# Minibinder design against Wohlfahrtiimonas YbeY

Target, endoribonuclease YbeY: MSDLVLDVQNASTHPSIPTDDQLAIWVNNALSFIAIDEPTVELTIRFADDEEIQALNHTYRAKDKPTNVLSFPSTCNLPESDVYFLGDLIICLSVVEAEAIEQEKTFDHHLAHMVTHGVLHLLGYDHIIDEEAEEMESLEIEILEALSIKNPYEI

Starting minibinder, 93 residues: SPDMEKVEELFEELEEAESEEEREEIVYKLGRYVMKFKRMSVKVRRELKHGKVSDEERKELKKRLIELMYMQNYISLELRYRFGIELPIALNR

Predicted starting complex, target first:
């Protein structure tokens, strides 16, 4: 299992920033489902308020509104490198909290899902077509079950 | 490969693009190829982890993984050094 180098940047005023140890547990759990041969995996997680993530969403996705998570995959990894670069996650905790309330989930469980979802995006999963969506969702269910978090896609 | 033939066609189109909107559309399509190759790489990595593969099959999967990484790198490096473009991929839920 690769060593995780997690760079956590807190640019949020939200009172409930998860600890680096908690984030590492969620990220390492997701990565355990993938064969990564590189000795080190690097990931940046930035927590931002609505304004920052809205500006990024507008700039990079042409949507001028806040969102829960943005994933910026690394686009250059070399064979035989000691480091596998995942990329960056930007997370807006106020949006995650509002969604958790609306969906009747705990904040921690919904946040764990968003971190997992973001990591899968960094690995190349997407929801563009139904087959890819089903594959990504099935893997998310497996990963979250290992954390004792129930299937987030059950009604 | 058919995917790399399409990638080369996109770079030829980018070389000849005349408007900023046209360039942005081509760069978006190149980004989609990078993400396709990343997805394919993850499938290979999962097969290496969970598959019951022979030593020969394992060698072929590792060779395929390296090829997919070079394809991703090719797109990113061509955009950066030939066109001065950092590839702007962002995904959300």
């Amino acid at each position: 299992m690769s060593d995780l180098v997690l760079d956590v940047q807190n640019a949020s005023t939200h009172p409930s920033i998860p600890t680096d140890d908690q984030l590492a547990i969620w990220v390492n759990n997701a990565l355990s489902f993938i064969a990564i041969d590189e000795p080190t995996v690097e990931l940046t997680i930035r927590f931002a308020d609505d304004e920052e993530i809205q500006a990024l969403n507008h700039t990079y996705r042409a949507k001028d509104k806040p969102t829960n998570v943005l994933s910026f995959p690394s686009t250059c990894n070399l064979p035989e490198s000691d480091v596998y670069f995942l990329g960056d996650l930007i997370i807006c905790l106020s949006v995650v909290e509002a969604e958790a309330i609306e969906q009747e989930k705990t904040f921690d469980h919904h946040l764990a899902h968003m971190v997992t979802h973001g990591v899968l995006h960094l690995l190349g999963y997407d929801h563009i077509i139904d087959e890819e969506a089903e594959e990504m969702e099935s893997l998310e269910i497996e990963i979250l079950e290992a954390l004792s978090i129930k299937n987030p896609y059950e009604i | 490969s058919p995917d790399m033939e399409k990638v080369e066609e996109l770079f030829e189109e980018l070389e000849e693009a005349e408007s900023e909107e046209e360039r942005e559309e081509i760069v978006y399509k190149l980004g989609r190829y990078v993400m396709k190759f990343k997805r394919m790489s993850v499938k290979v990595r999962r097969e290496l982890k969970h598959g019951k593969v022979s030593d020969e099959e394992r060698k072929e999967l590792k060779k395929r993984l390296i090829e997919l990484m070079y394809m991703q790198n090719y797109i990113s490096l061509e955009l950066r050094y030939r066109f001065g473009i950092e590839l702007p991929i962002a995904l959300n839920r």

Binder helix 2 lies across target I34, L123 and Y125, beside the acidic E132 and E135. Helix 3 meets the target loop from T75 to P79, and the binder's C-terminal tail runs past target Y60, S71 and H121.

All structures and effects here are predictions, with no input from binding measurements. Each design is made from, and compared with, the best one so far, called the parent. Mutations always refer to the binder.

## 1. K62N/Y70K

Due to K62N/Y70K, the predicted interaction is severely undermined. Binder Y70 rests against target P79, whereas lysine finds no lasting partner. Position 62 only grazes target D37 with either side chain. Losing the aromatic ring against proline is the likelier cause, although the mutations are not tested separately.

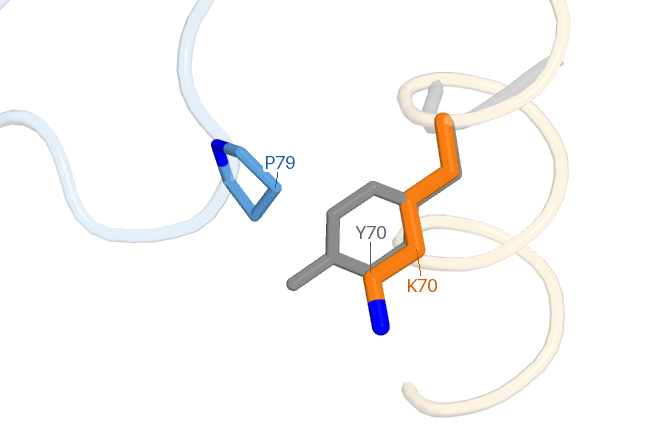
Y70K near target P79, with the old side chain in gray, the new one in orange and the target in blue. Throughout, dashed lines are the polar contacts of just the one model drawn; the text counts only contacts that most of the models share.

## 2. R39D/V42A

With R39D/V42A, the binder is expected to hold the target less firmly. Binder R39 forms a salt bridge with target E132 and a hydrogen bond to the G124 backbone; aspartate instead brings a like charge near E132. Alanine at 42 still touches target Y125 but no longer reaches I34 or L123. Repulsion and thinner packing may both contribute.

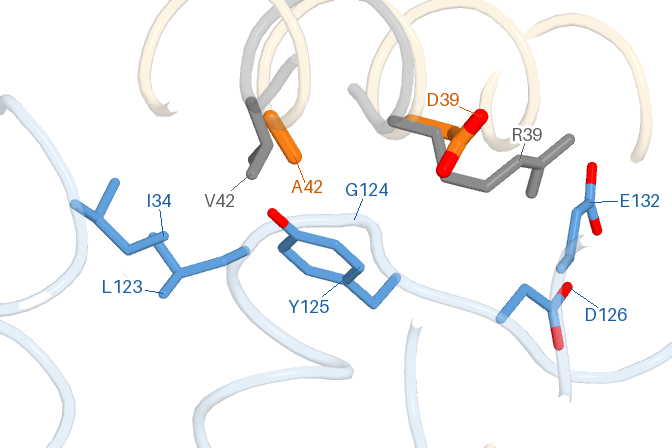
R39D/V42A with target I34, L123, G124, Y125 and E132.

## 3. L91H

In this binder, L91H does not appreciably alter predicted binding. Histidine keeps the backbone hydrogen bond to target S71 and the contact with H121, and also reaches target P73. A bond between backbones needs no particular side chain, which may explain the tolerance. The parent is retained.

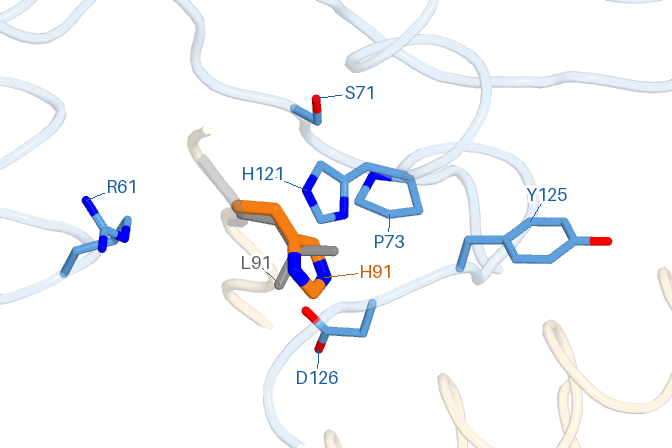
L91H beside target S71, P73 and H121.

## 4. V42E/R93H

The V42E/R93H variant is modelled to engage the target less strongly than the parent does. Glutamate at 42 gains a hydrogen bond to the target A35 backbone but loses L123. Histidine at 93 stays against target M114 and H117 without arginine's hydrogen bond to Y153. A charge in the largely nonpolar patch around position 42 is a plausible cost, though this pair cannot establish it.

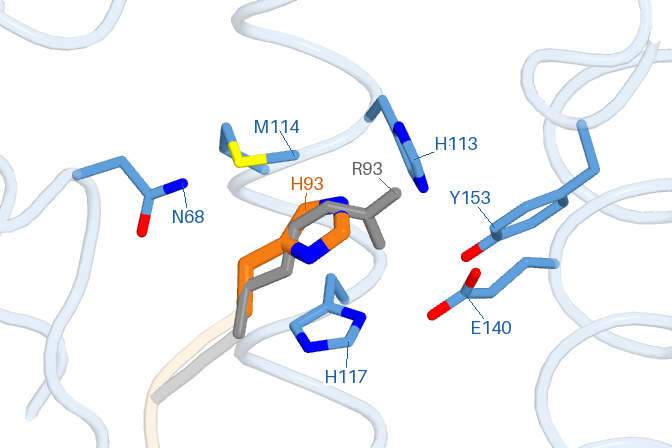
R93H among target M114, H117 and Y153.

## 5. L87N/L91F

The computed interaction between the target and the L87N/L91F variant is essentially unaffected. Asparagine at 87 gives up leucine's contact with target T75. Phenylalanine at 91 preserves the bond to target S71 and extends its packing from H121 to P73 and D126. The changes may offset each other or both matter little, and neither is kept.

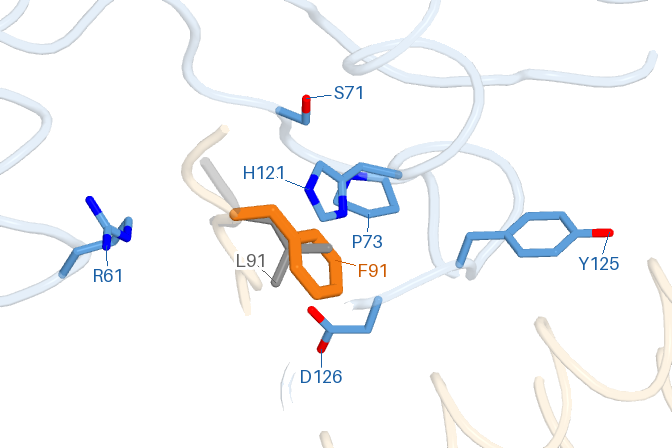
L91F with target S71, P73, H121 and D126.

## 6. L91V/R93H

For the L91V/R93H variant, binding is predicted to improve. Valine keeps leucine's contacts with target S71 and H121. Histidine at 93 trades the hydrogen bond to target Y153 for one to H117 and also meets N68. On helix 2, binder R45, R46 and H50 gain contacts as well.

R93H also appears in the weaker design 4, so its effect seems to depend on, or be outweighed by, the accompanying mutation. L91V/R93H becomes the parent.

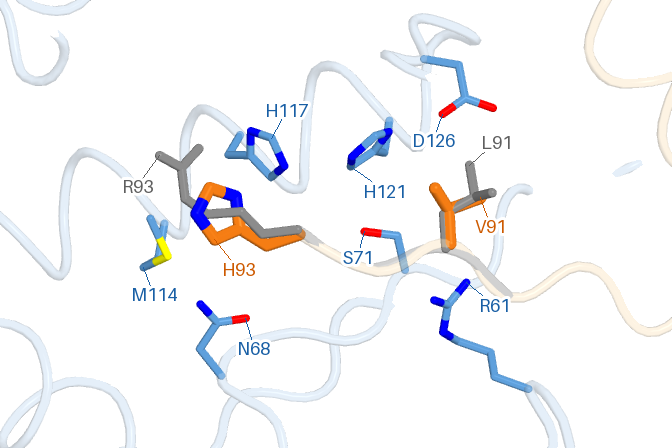
L91V/R93H with target N68, S71, H117 and H121.

## 7. S76H/N92Q

Due to S76H/N92Q, the modelled interaction is greatly weakened. Histidine at 76 leans on target T75 without serine's hydrogen bonds. Binder N92 sits against target R61, T67 and L70, whereas the longer glutamine only skims its surroundings. The helix 2 contacts gained in design 6 also disappear. Both replacements are larger, so limited room at either site may be the problem.

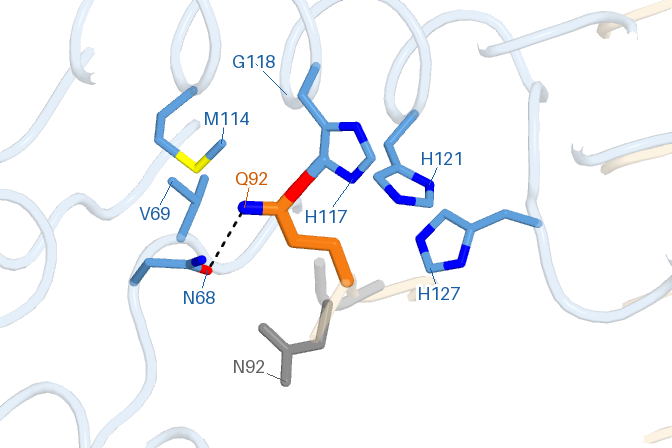
N92Q near target N68, V69, H117, H121 and H127.

## 8. M69F/V91S

With M69F/V91S, the binder is predicted to hold the target far less firmly. Phenylalanine at 69 adds target C76 to methionine's contacts with N77, L78 and P79, and serine at 91 keeps valine's partners. These local contacts do not explain the drop. Elsewhere, despite some gains, binder R45 lets go of target I34 and the A35 backbone, which may signal a shift in how the binder sits.

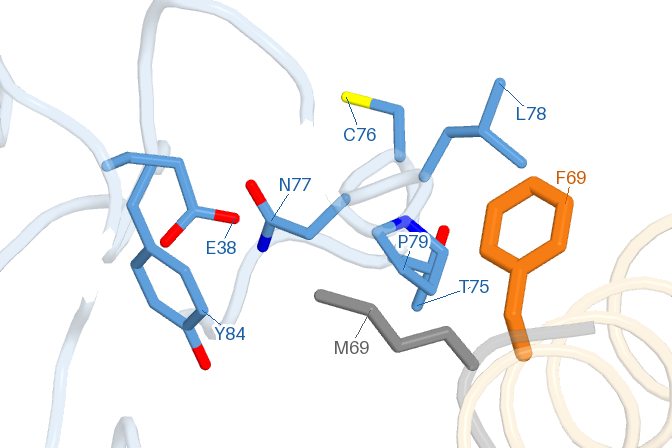
M69F against target C76, N77, L78 and P79.

## 9. N92G

In this binder, N92G boosts predicted binding. Glycine gives up asparagine's packing and its hydrogen bond to target T67, while binder I89 gains a contact with target T75. Set beside the glutamine in design 7, this suggests that small size or backbone freedom at 92 is worth more than side-chain contacts. N92G is carried forward.

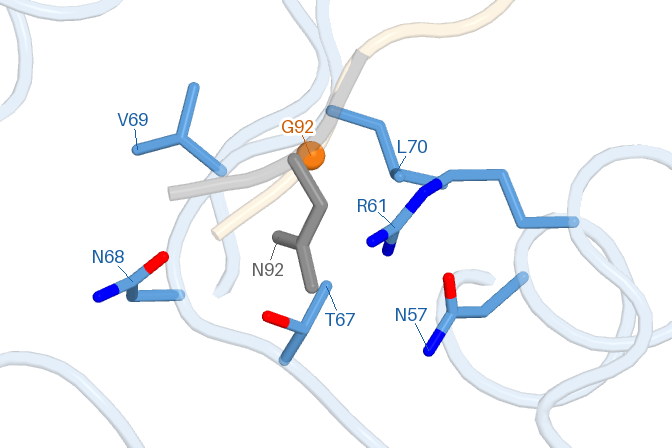
N92G beside target R61, T67 and L70.

## 10. S54G/N73P

The S54G/N73P variant is expected to engage the target more strongly than the parent does. Loop position 54 has no lasting target contact before or after. Proline at 73 loses asparagine's contact with target C76 and its hydrogen bond to the N77 backbone. Binder K38 and Y70 gain packing against target L123 and L78 respectively, while binder R39 and R45 lose some contacts.

Proline may reshape helix 3, but the contacts offer no clear explanation. Both mutations enter the parent.

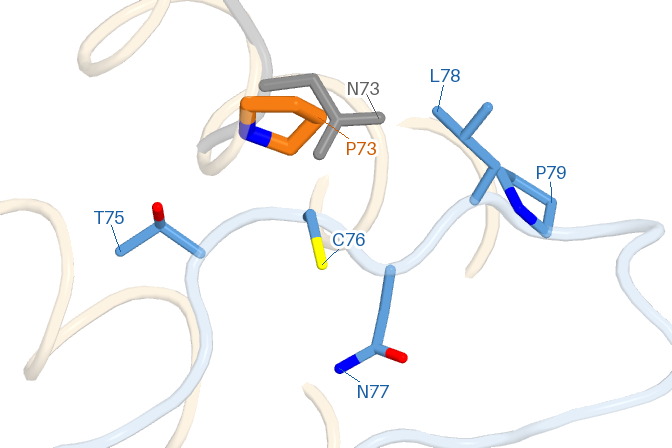
N73P facing target C76, N77 and L78.

## 11. V34T/R39E

The predicted interaction between the target and the V34T/R39E variant suffers. Threonine at 34 makes closer contact with target T75. Glutamate at 39 loses the salt bridge and places a negative charge near target E132 and E135. The parallel with design 2 points to repulsion from this acidic patch.

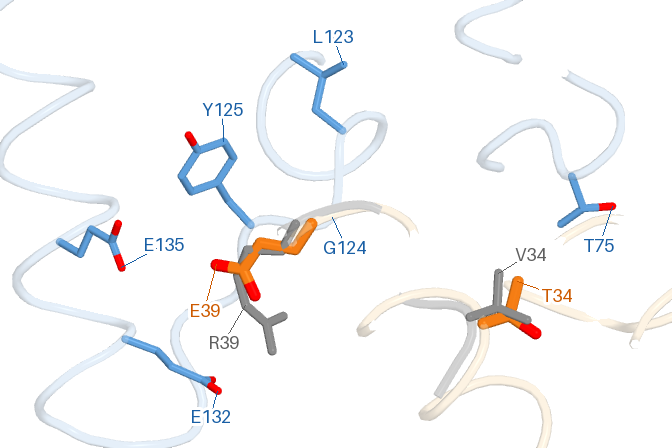
V34T/R39E with target T75, G124, E132 and E135.

## 12. M69V

For the M69V variant, computed binding stays about the same. Valine keeps methionine's contacts with target N77 and P79 and adds L78, which binder Y70 loses. A smaller nonpolar side chain appears sufficient here, but the parent keeps methionine.

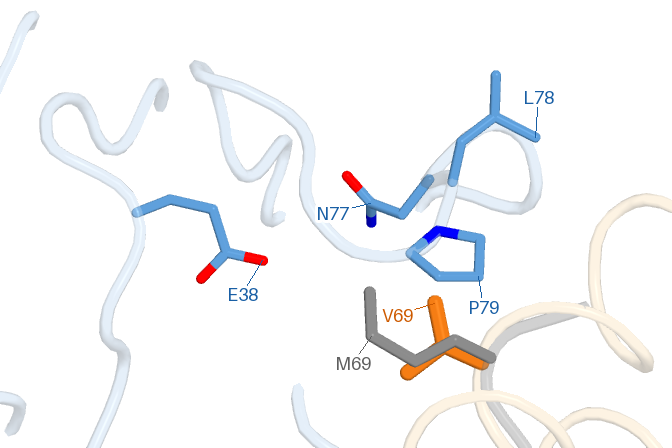
M69V beside target N77, L78 and P79.

## 13. S76A/P88I

Due to S76A/P88I, the predicted interaction is reinforced. Alanine at 76 cannot make serine's hydrogen bond to target T75. Isoleucine at 88 reaches both Y60 and F72 of the target, where proline meets only Y60, and binder Y70 gains a hydrogen bond to target E80. Better coverage of the two aromatic rings is a reasonable explanation, though either mutation could be responsible. Both are kept.

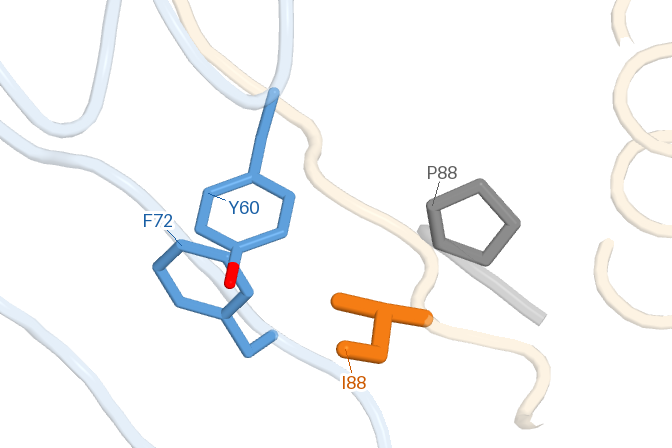
P88I against target Y60 and F72.

## 14. I66M/I89Y

With I66M/I89Y, the binder's modelled hold on the target loosens. Methionine at 66 preserves the contact with target P79. Tyrosine at 89 merely brushes target P73, where isoleucine packs, and binder A90 loses target Y60. The large ring may keep this part of the tail from settling.

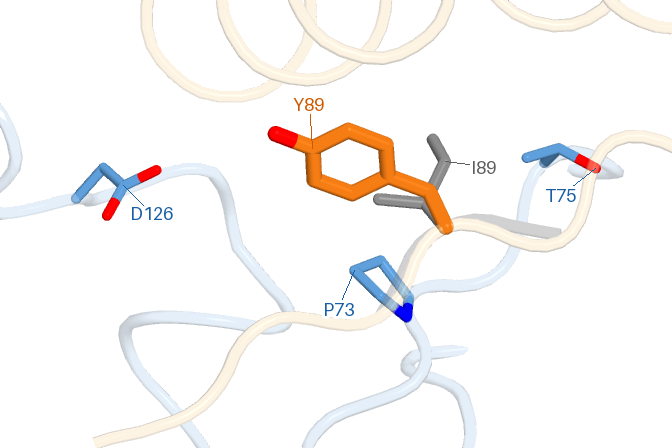
I89Y near target P73, T75 and D126.

## 15. R39S/V91T

In this binder, R39S/V91T leaves predicted binding much as it is. Serine at 39 loses the salt bridge to target E132, while threonine at 91 keeps valine's contacts. Binder R45 regains its contacts with target I34 and the A35 backbone, perhaps compensating. A neutral residue at 39 thus seems easier to accept than an acidic one. The parent stands.

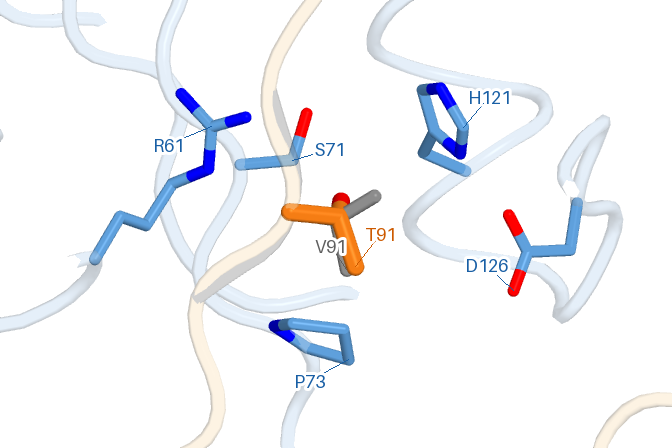
V91T with target S71, P73 and H121.

## The best design

Design 13 is the best overall, with predicted binding far better than at the start. It carries S54G/N73P/S76A/P88I/L91V/N92G/R93H.

Final sequence: SPDMEKVEELFEELEEAESEEEREEIVYKLGRYVMKFKRMSVKVRRELKHGKVGDEERKELKKRLIELMYMQPYIALELRYRFGIELIIAVGH

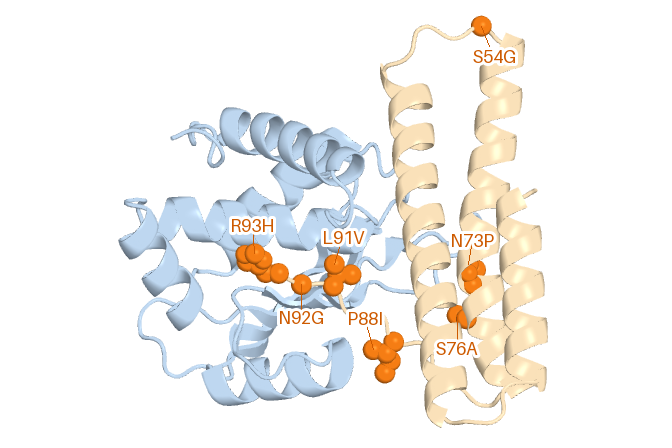
The final complex, with the target in pale blue, the binder in pale orange and side chains that differ from the start as orange spheres.

## What YbeY wants from a binder

On helix 2, the predictions favor nonpolar packing by M35 and V42, with basic R39, K43 and R45 facing target E132, E135 and E38 respectively. Avoiding an acid at 39 appears more important than keeping its salt bridge. Designs with alanine or glutamate at 42 also fare worse.

On helix 3, they favor nonpolar residues at 66 and 69 and tyrosine at 70, all gathered around target P79. Proline at 73 and alanine at 76 belong to improving pairs. Lysine at 70, phenylalanine at 69 and histidine at 76 each accompany a large predicted loss, though none is tested alone.

In the tail, they favor isoleucine at 88 and 89, and A90 against target Y60, R61 and F72. Position 91 bonds to target S71 through its backbone and accepts varied side chains. H93 is retained but makes no lasting contact in the final model. Tyrosine at 89 and glutamine at 92 appear only in weaker designs, while glycine at 92 is the one predicted gain traceable to a single mutation.